Target, the CdiI immunity protein domain-containing protein from Sporomusaceae: MTPEWKELKNFLGGTFHQDITSPEEALEDYIESVDKDWIQTIMDITNSFLESNLTEEEKNKFIQTYAEIYFPAVGRKPVEWLEDVAIRFKKSLSDRDKGNKVIR

Starting nanobody binder, numbered sequentially along its chain: QVQLQESGGGLVEAGGSLRLSCLGSGLIDSIFAMGWFRQAPGKEREFVASILTILGTTNYADSVKGRFTISRDNAKNTVYLQMSSLKPEDTAVYYCAGLRGPRYDVWGQGTQVTVSS

All structures and binding outcomes described here were predicted computationally, and none was measured.

## Mutant 1: P102K

Binder P102, in CDR3, rested against target V34 and W38 and shared a backbone hydrogen bond with target D35. The P102K mutant's predicted affinity fell sharply from that of the starting design, which was retained. No reliable bound structure emerged. A flexible, charged lysine was probably a poor substitute for a rigid ring on this nonpolar patch.

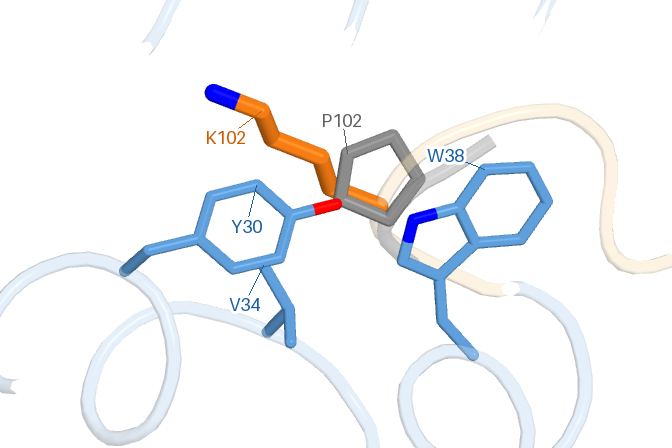
P102K laid onto the earlier pose, with the old side chain gray, the new one orange and target Y30, V34 and W38 blue. Only one of the repeated predictions is pictured each time, with dashes for its possible hydrogen bonds; the discussion ignores those that don't recur across predictions.

## Mutant 2: F32L and L99I

Binder F32, in CDR1, touched target E7, W38 and T41, while binder L99, in CDR3, touched target D37 and W38. This mutant was expected to bind far more weakly than the starting design. Its position on the target was uncertain. Losing the aromatic ring or moving the aliphatic branch may have spoiled the fit around target W38.

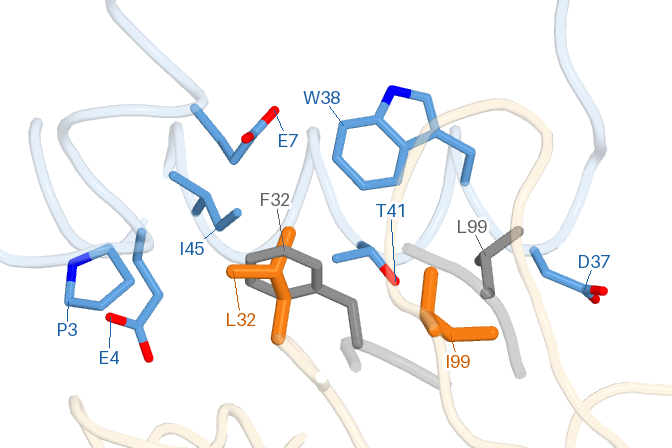
F32L and L99I, with target residues including E7, D37, W38 and T41.

## Mutant 3: N59F and Y104N

Binder N59 (CDR2) and Y104 (CDR3) both hydrogen-bonded to target D37, and the tyrosine also lay against target D35 and D37. Once N59F and Y104N were made, the modelled grip was far looser than the starting design's. The new contacts could not be assigned. Phenylalanine lacks a side-chain donor and asparagine is shorter than tyrosine, so either edit could have deprived the target carboxylate of a partner.

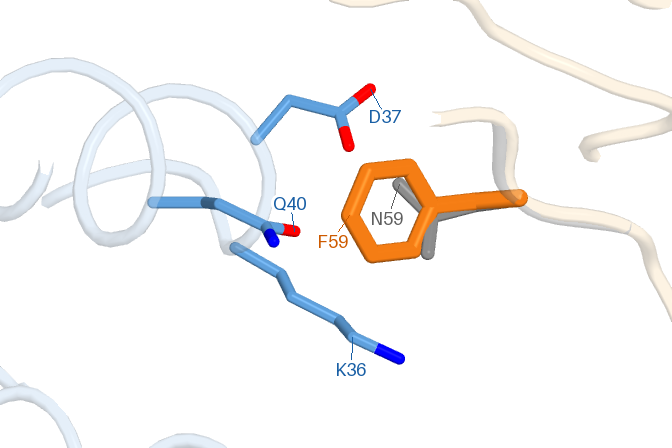
N59F laid onto the earlier pose, with target K36, D37 and Q40.

## Mutant 4: P102D and R103Y

In CDR3, binder P102 covered target V34 and W38, and binder R103 hydrogen-bonded to the backbone of target S33. As a variant of the starting design, this mutant was predicted to be a much weaker binder. It yielded no dependable complex. Aspartate may have been ill suited to a nonpolar patch beside acidic target D35, although the tyrosine could also have contributed.

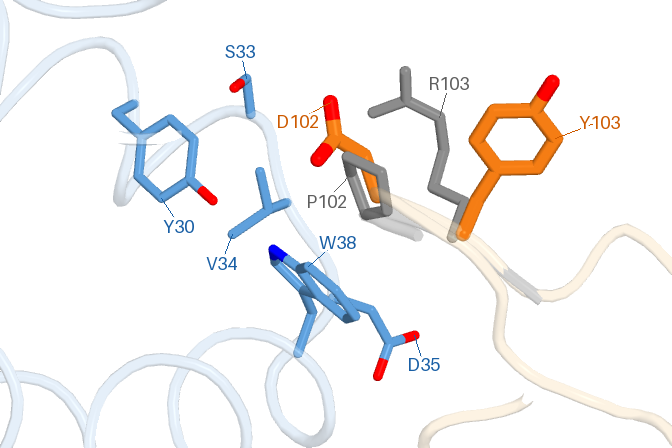
P102D and R103Y laid onto the earlier pose, with target S33, V34, D35 and W38.

## Mutant 5: S50V and Y104I

Binder S50, in CDR2, and Y104 each hydrogen-bonded to target D37. Where S50V and Y104I were made, computed affinity dropped steeply, and the starting design was kept. The binding mode was unresolved. Both edits exchanged a hydroxyl-bearing side chain for a hydrocarbon, which probably made the charge on target D37 costly to bury.

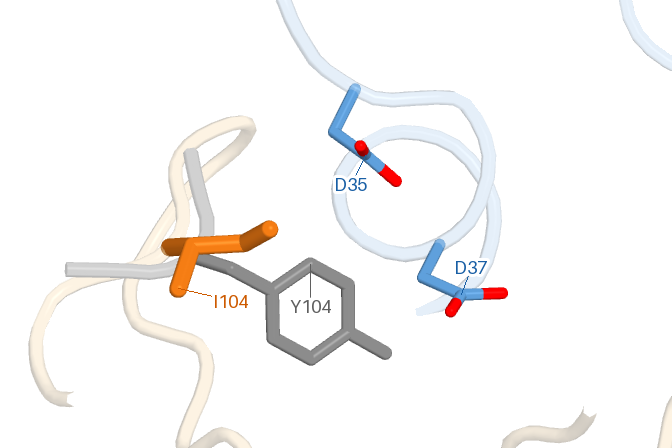
Y104I laid onto the earlier pose, with target D35 and D37.

## Mutant 6: F32W and N59D

Binder F32 sat among target E7, W38 and T41, and binder N59 hydrogen-bonded to target D37. Predicted binding by this mutant trailed far behind that of the starting design. It could not be placed with confidence. Tryptophan may have been too bulky, or the new aspartate may have repelled target D37.

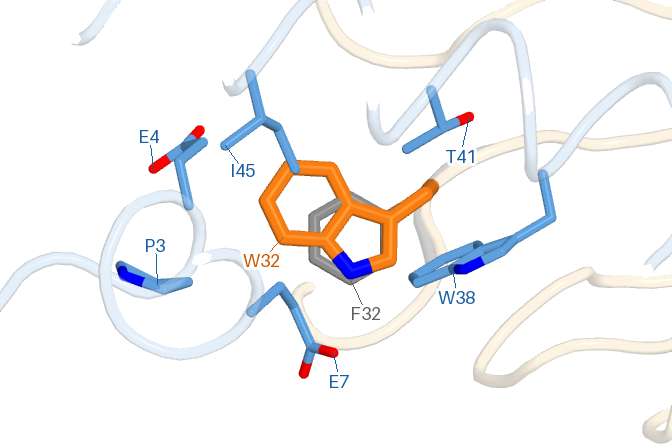
F32W laid onto the earlier pose, with target E7, W38, T41 and I45.

## Mutant 7: I28T and L52Q

Binder I28, in CDR1, had no consistent contact with the target, whereas binder L52, in CDR2, leaned on target D37 and Q40. The mutant's predicted affinity increased, and with both edits it became the best design so far.

Binder Q52 hydrogen-bonded to target T41 and the backbone of target D37, and lay against target Q40 and T41. Binder T28 remained unengaged, and binder N59 lost its bond to target D37. Glutamine was the likelier source of the gain, since its amide suited this polar stretch of helix, but neither edit was tested alone.

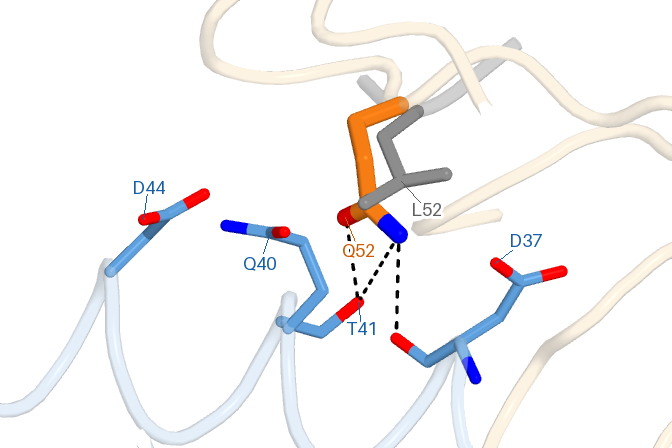
L52Q, with target D37, Q40, T41 and D44.

## Mutant 8: G101L

Binder G101, in CDR3, only grazed target W38. The G101L mutant was expected to bind much more weakly than the best design so far. No trustworthy interface was obtained. Leucine may have lacked room, or the loop may have needed backbone angles that favor glycine.

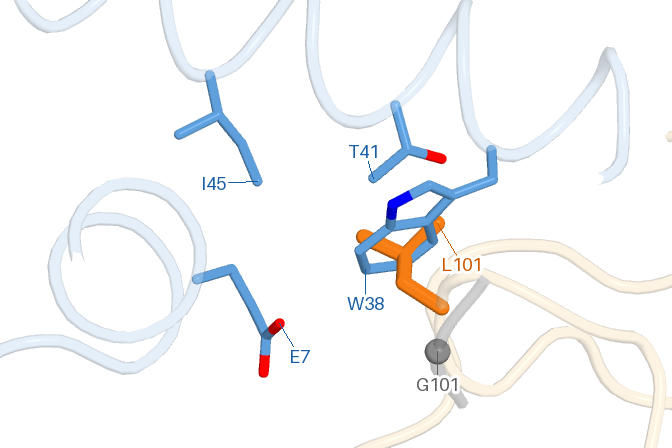
G101L laid onto the earlier pose, with target E7, W38, T41 and I45.

## Mutant 9: N59R and Y104E

Binder N59 now only brushed target D37, while binder Y104 contacted and hydrogen-bonded to target D35 and D37. Once N59R and Y104E were made, the predicted grip was far looser than that of the best design so far. The bound arrangement was uncertain. Glutamate was plausibly repelled by the target aspartates, and the long arginine may have fitted poorly despite its complementary charge.

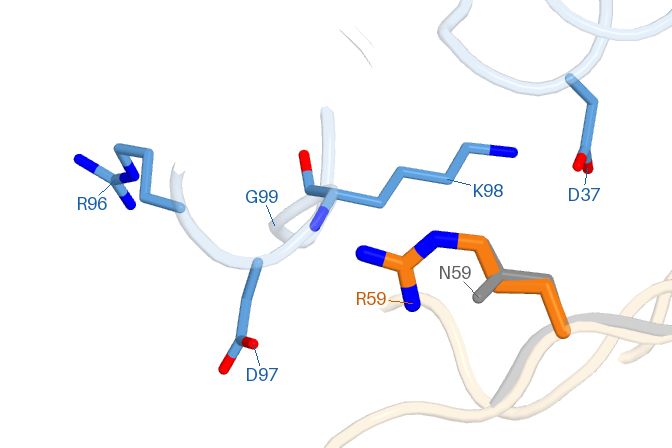
N59R laid onto the earlier pose, with target D37, R96, D97 and K98.

## Mutant 10: L55V and Y104T

Binder L55, in CDR2, rested on target D44, and binder Y104 spanned target D35 and D37. As a variant of the best design so far, this mutant was computed to be a far weaker binder. Its contacts could not be established. Both replacements were shorter and branched near the backbone, so either may have failed to reach the target.

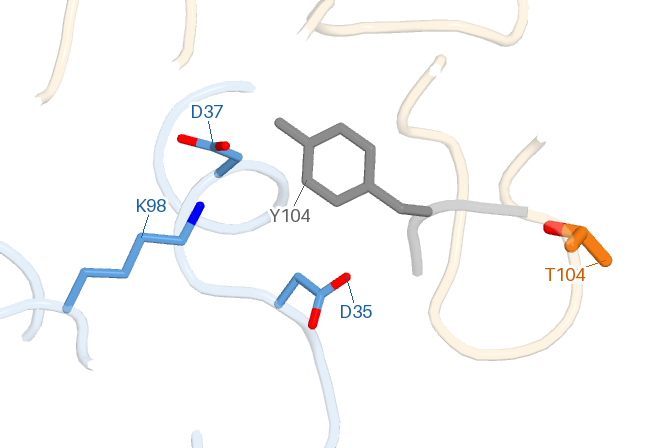
Y104T laid onto the earlier pose, with target D35, D37 and K98.

## Mutant 11: F32I and N59A

The ring of binder F32 met target E7, W38 and T41, and binder N59 lightly touched target D37. Where F32I and N59A were made, predicted affinity sank far below that of the best design so far. No convincing complex was found. Isoleucine may not have reproduced the ring's flat packing surface, and loss of the amide near target D37 could also have mattered.

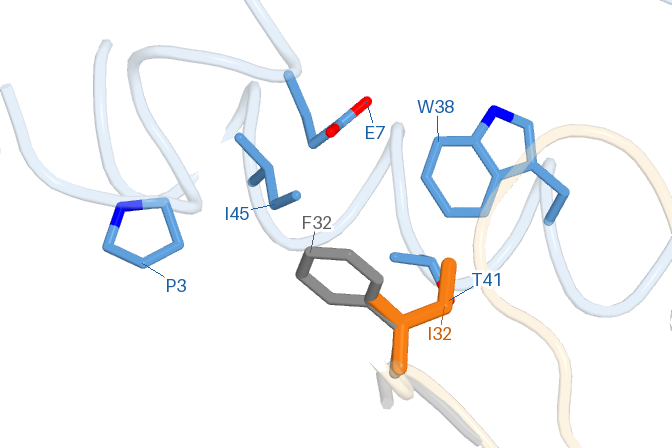
F32I laid onto the earlier pose, with target E7, W38, T41 and I45.

## Mutant 12: T57N and R103L

Binder T57, in CDR2, skimmed target Q40 and D44. Binder R103 bonded to the backbone of target S33 and lay against target D35. Modelled binding by this mutant trailed that of the best design so far, and neither edit was kept.

Binder N57 remained marginal, while binder L103 touched target V34, K101 and I103 in place of S33 and D35. Binder framework residue F37 shifted from target I103 to N100. The new packing may not have repaid the lost polar contacts, though a cost from T57N could not be excluded.

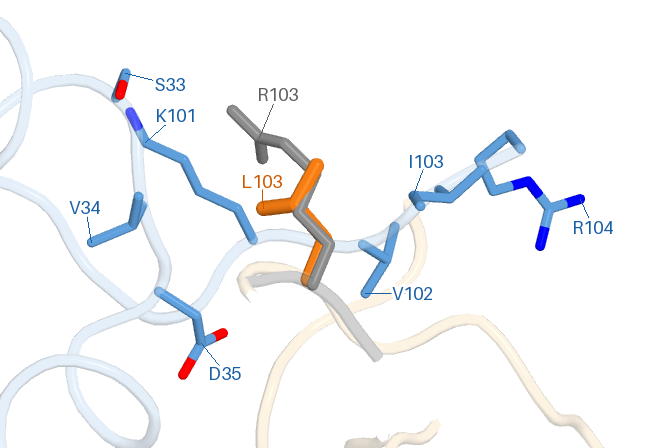
R103L, with target S33, V34, D35, K101 and I103.

## Mutant 13: N59F

Binder N59, in glancing contact with target D37, was edited alone. The N59F mutant's predicted affinity decreased greatly relative to the best design so far. Binder F59 settled against target Q40, but the ring presumably suited the surroundings of target D37 less well than a small polar amide. Light contact thus did not mean that a position was free to vary.

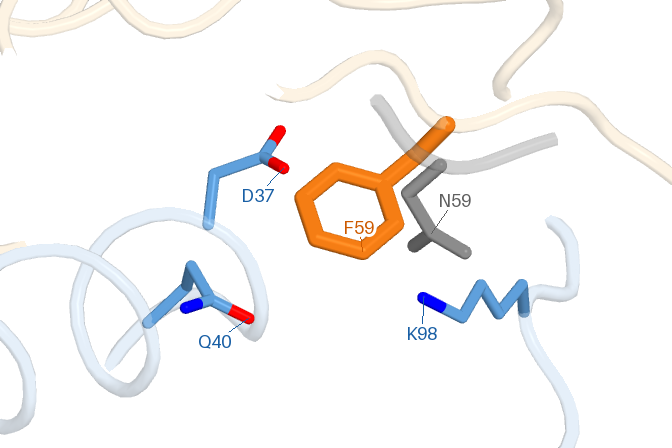
N59F, with target D37, Q40 and K98.

## Mutant 14: S30D and R103D

Binder S30, in CDR1, just reached target P3, and binder R103 engaged target S33 and D35. This mutant was expected to bind about as tightly as the best design so far, which was retained.

Binder D30 stayed peripheral, D103 made no lasting contact, and P102 lost its packing on target V34 and its backbone bond to target D35. Meanwhile, binder D29, F32 and I54 gained contacts with target P3, E4 and D44, respectively. These gains may have offset the losses in CDR3.

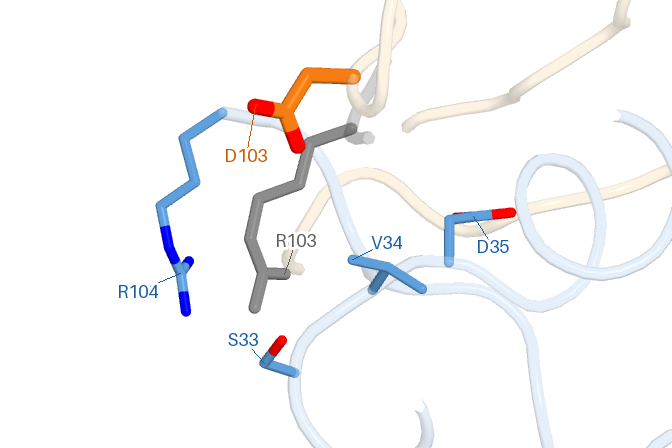
R103D, with target S33, V34, D35 and R104.

## Mutant 15: I54M and R103K

Binder I54, in CDR2, touched target E4, and binder R103 contacted target D35 and the backbone of target S33. Once I54M and R103K were made, the binder was predicted to grip more tightly than the best design so far, and both edits were carried forward.

Binder M54 lay against target D44 and I45, while binder K103 only brushed target S33 and D35. Flexible methionine may have fitted the helix surface better than branched isoleucine, although its effect was not isolated.

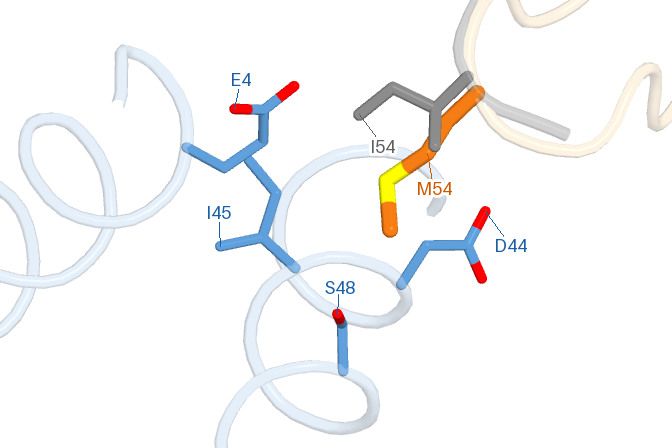
I54M, with target E4, D44, I45 and S48.

## Mutant 16: K103H

Binder K103 made only faint contact with target S33 and D35. As a variant of the best design so far, K103H was predicted to be a stronger binder, and it was kept. Binder H103 hydrogen-bonded to target D35 and the backbone of target S33, and nestled against target V34, D35 and I103. The compact imidazole probably helped by combining polar bonding with packing.

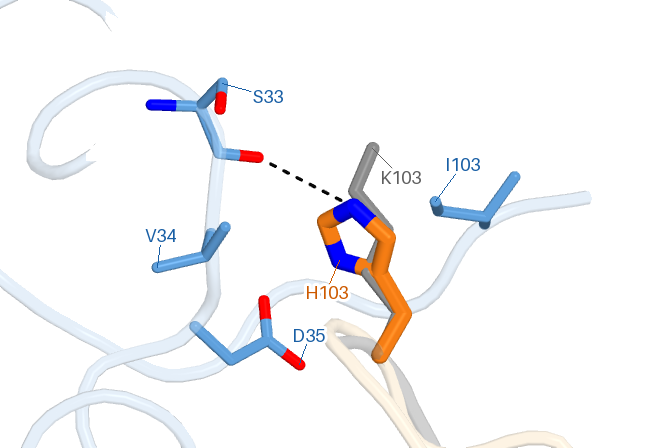
K103H, with target S33, V34, D35 and I103.

## Final design and target preferences

The best design overall carried I28T, L52Q, I54M and R103H. Its interface was modelled with confidence, and its predicted binding far surpassed that of the starting design.

Final sequence: QVQLQESGGGLVEAGGSLRLSCLGSGLTDSIFAMGWFRQAPGKEREFVASIQTMLGTTNYADSVKGRFTISRDNAKNTVYLQMSSLKPEDTAVYYCAGLRGPHYDVWGQGTQVTVSS

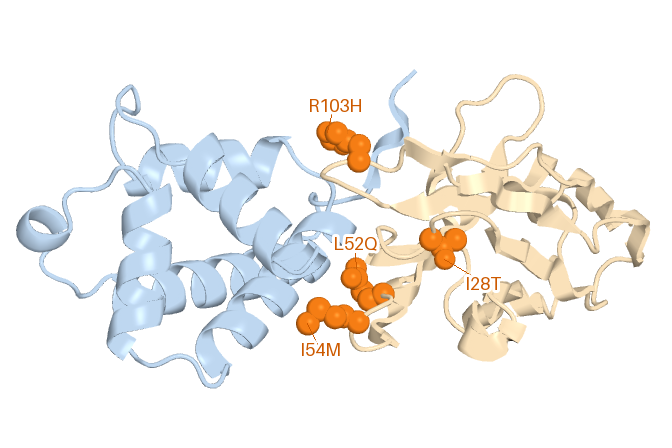
The final complex, with the target pale blue, the binder pale orange and side chains that differ from the start as orange spheres.

The predictions favored surrounding target D37 with hydrogen-bond donors. Binder S50, N59 and Y104 all bonded to it in the final model, and binder Q52 linked its backbone to target T41. Around target W38, they favored the binder's aromatic F32, aliphatic L99 and rigid P102, with glycine at 101. Binder M54 and L55 supplied nonpolar packing near target D44 and I45. Binder position 103 was more tolerant, but a small polar ring did best beside target S33 to D35. Binder framework residues F37, E44, R45, F47 and W107 added contacts along target N100, V102 and R104.

The clearest binder edits to avoid were P102K, G101L and N59F, each strongly disfavored alone. Every mutant that replaced binder F32 or Y104 also fared far worse, as did those altering S50, L55 or L99. Although these were always paired edits, the predictions favored leaving those side chains in place.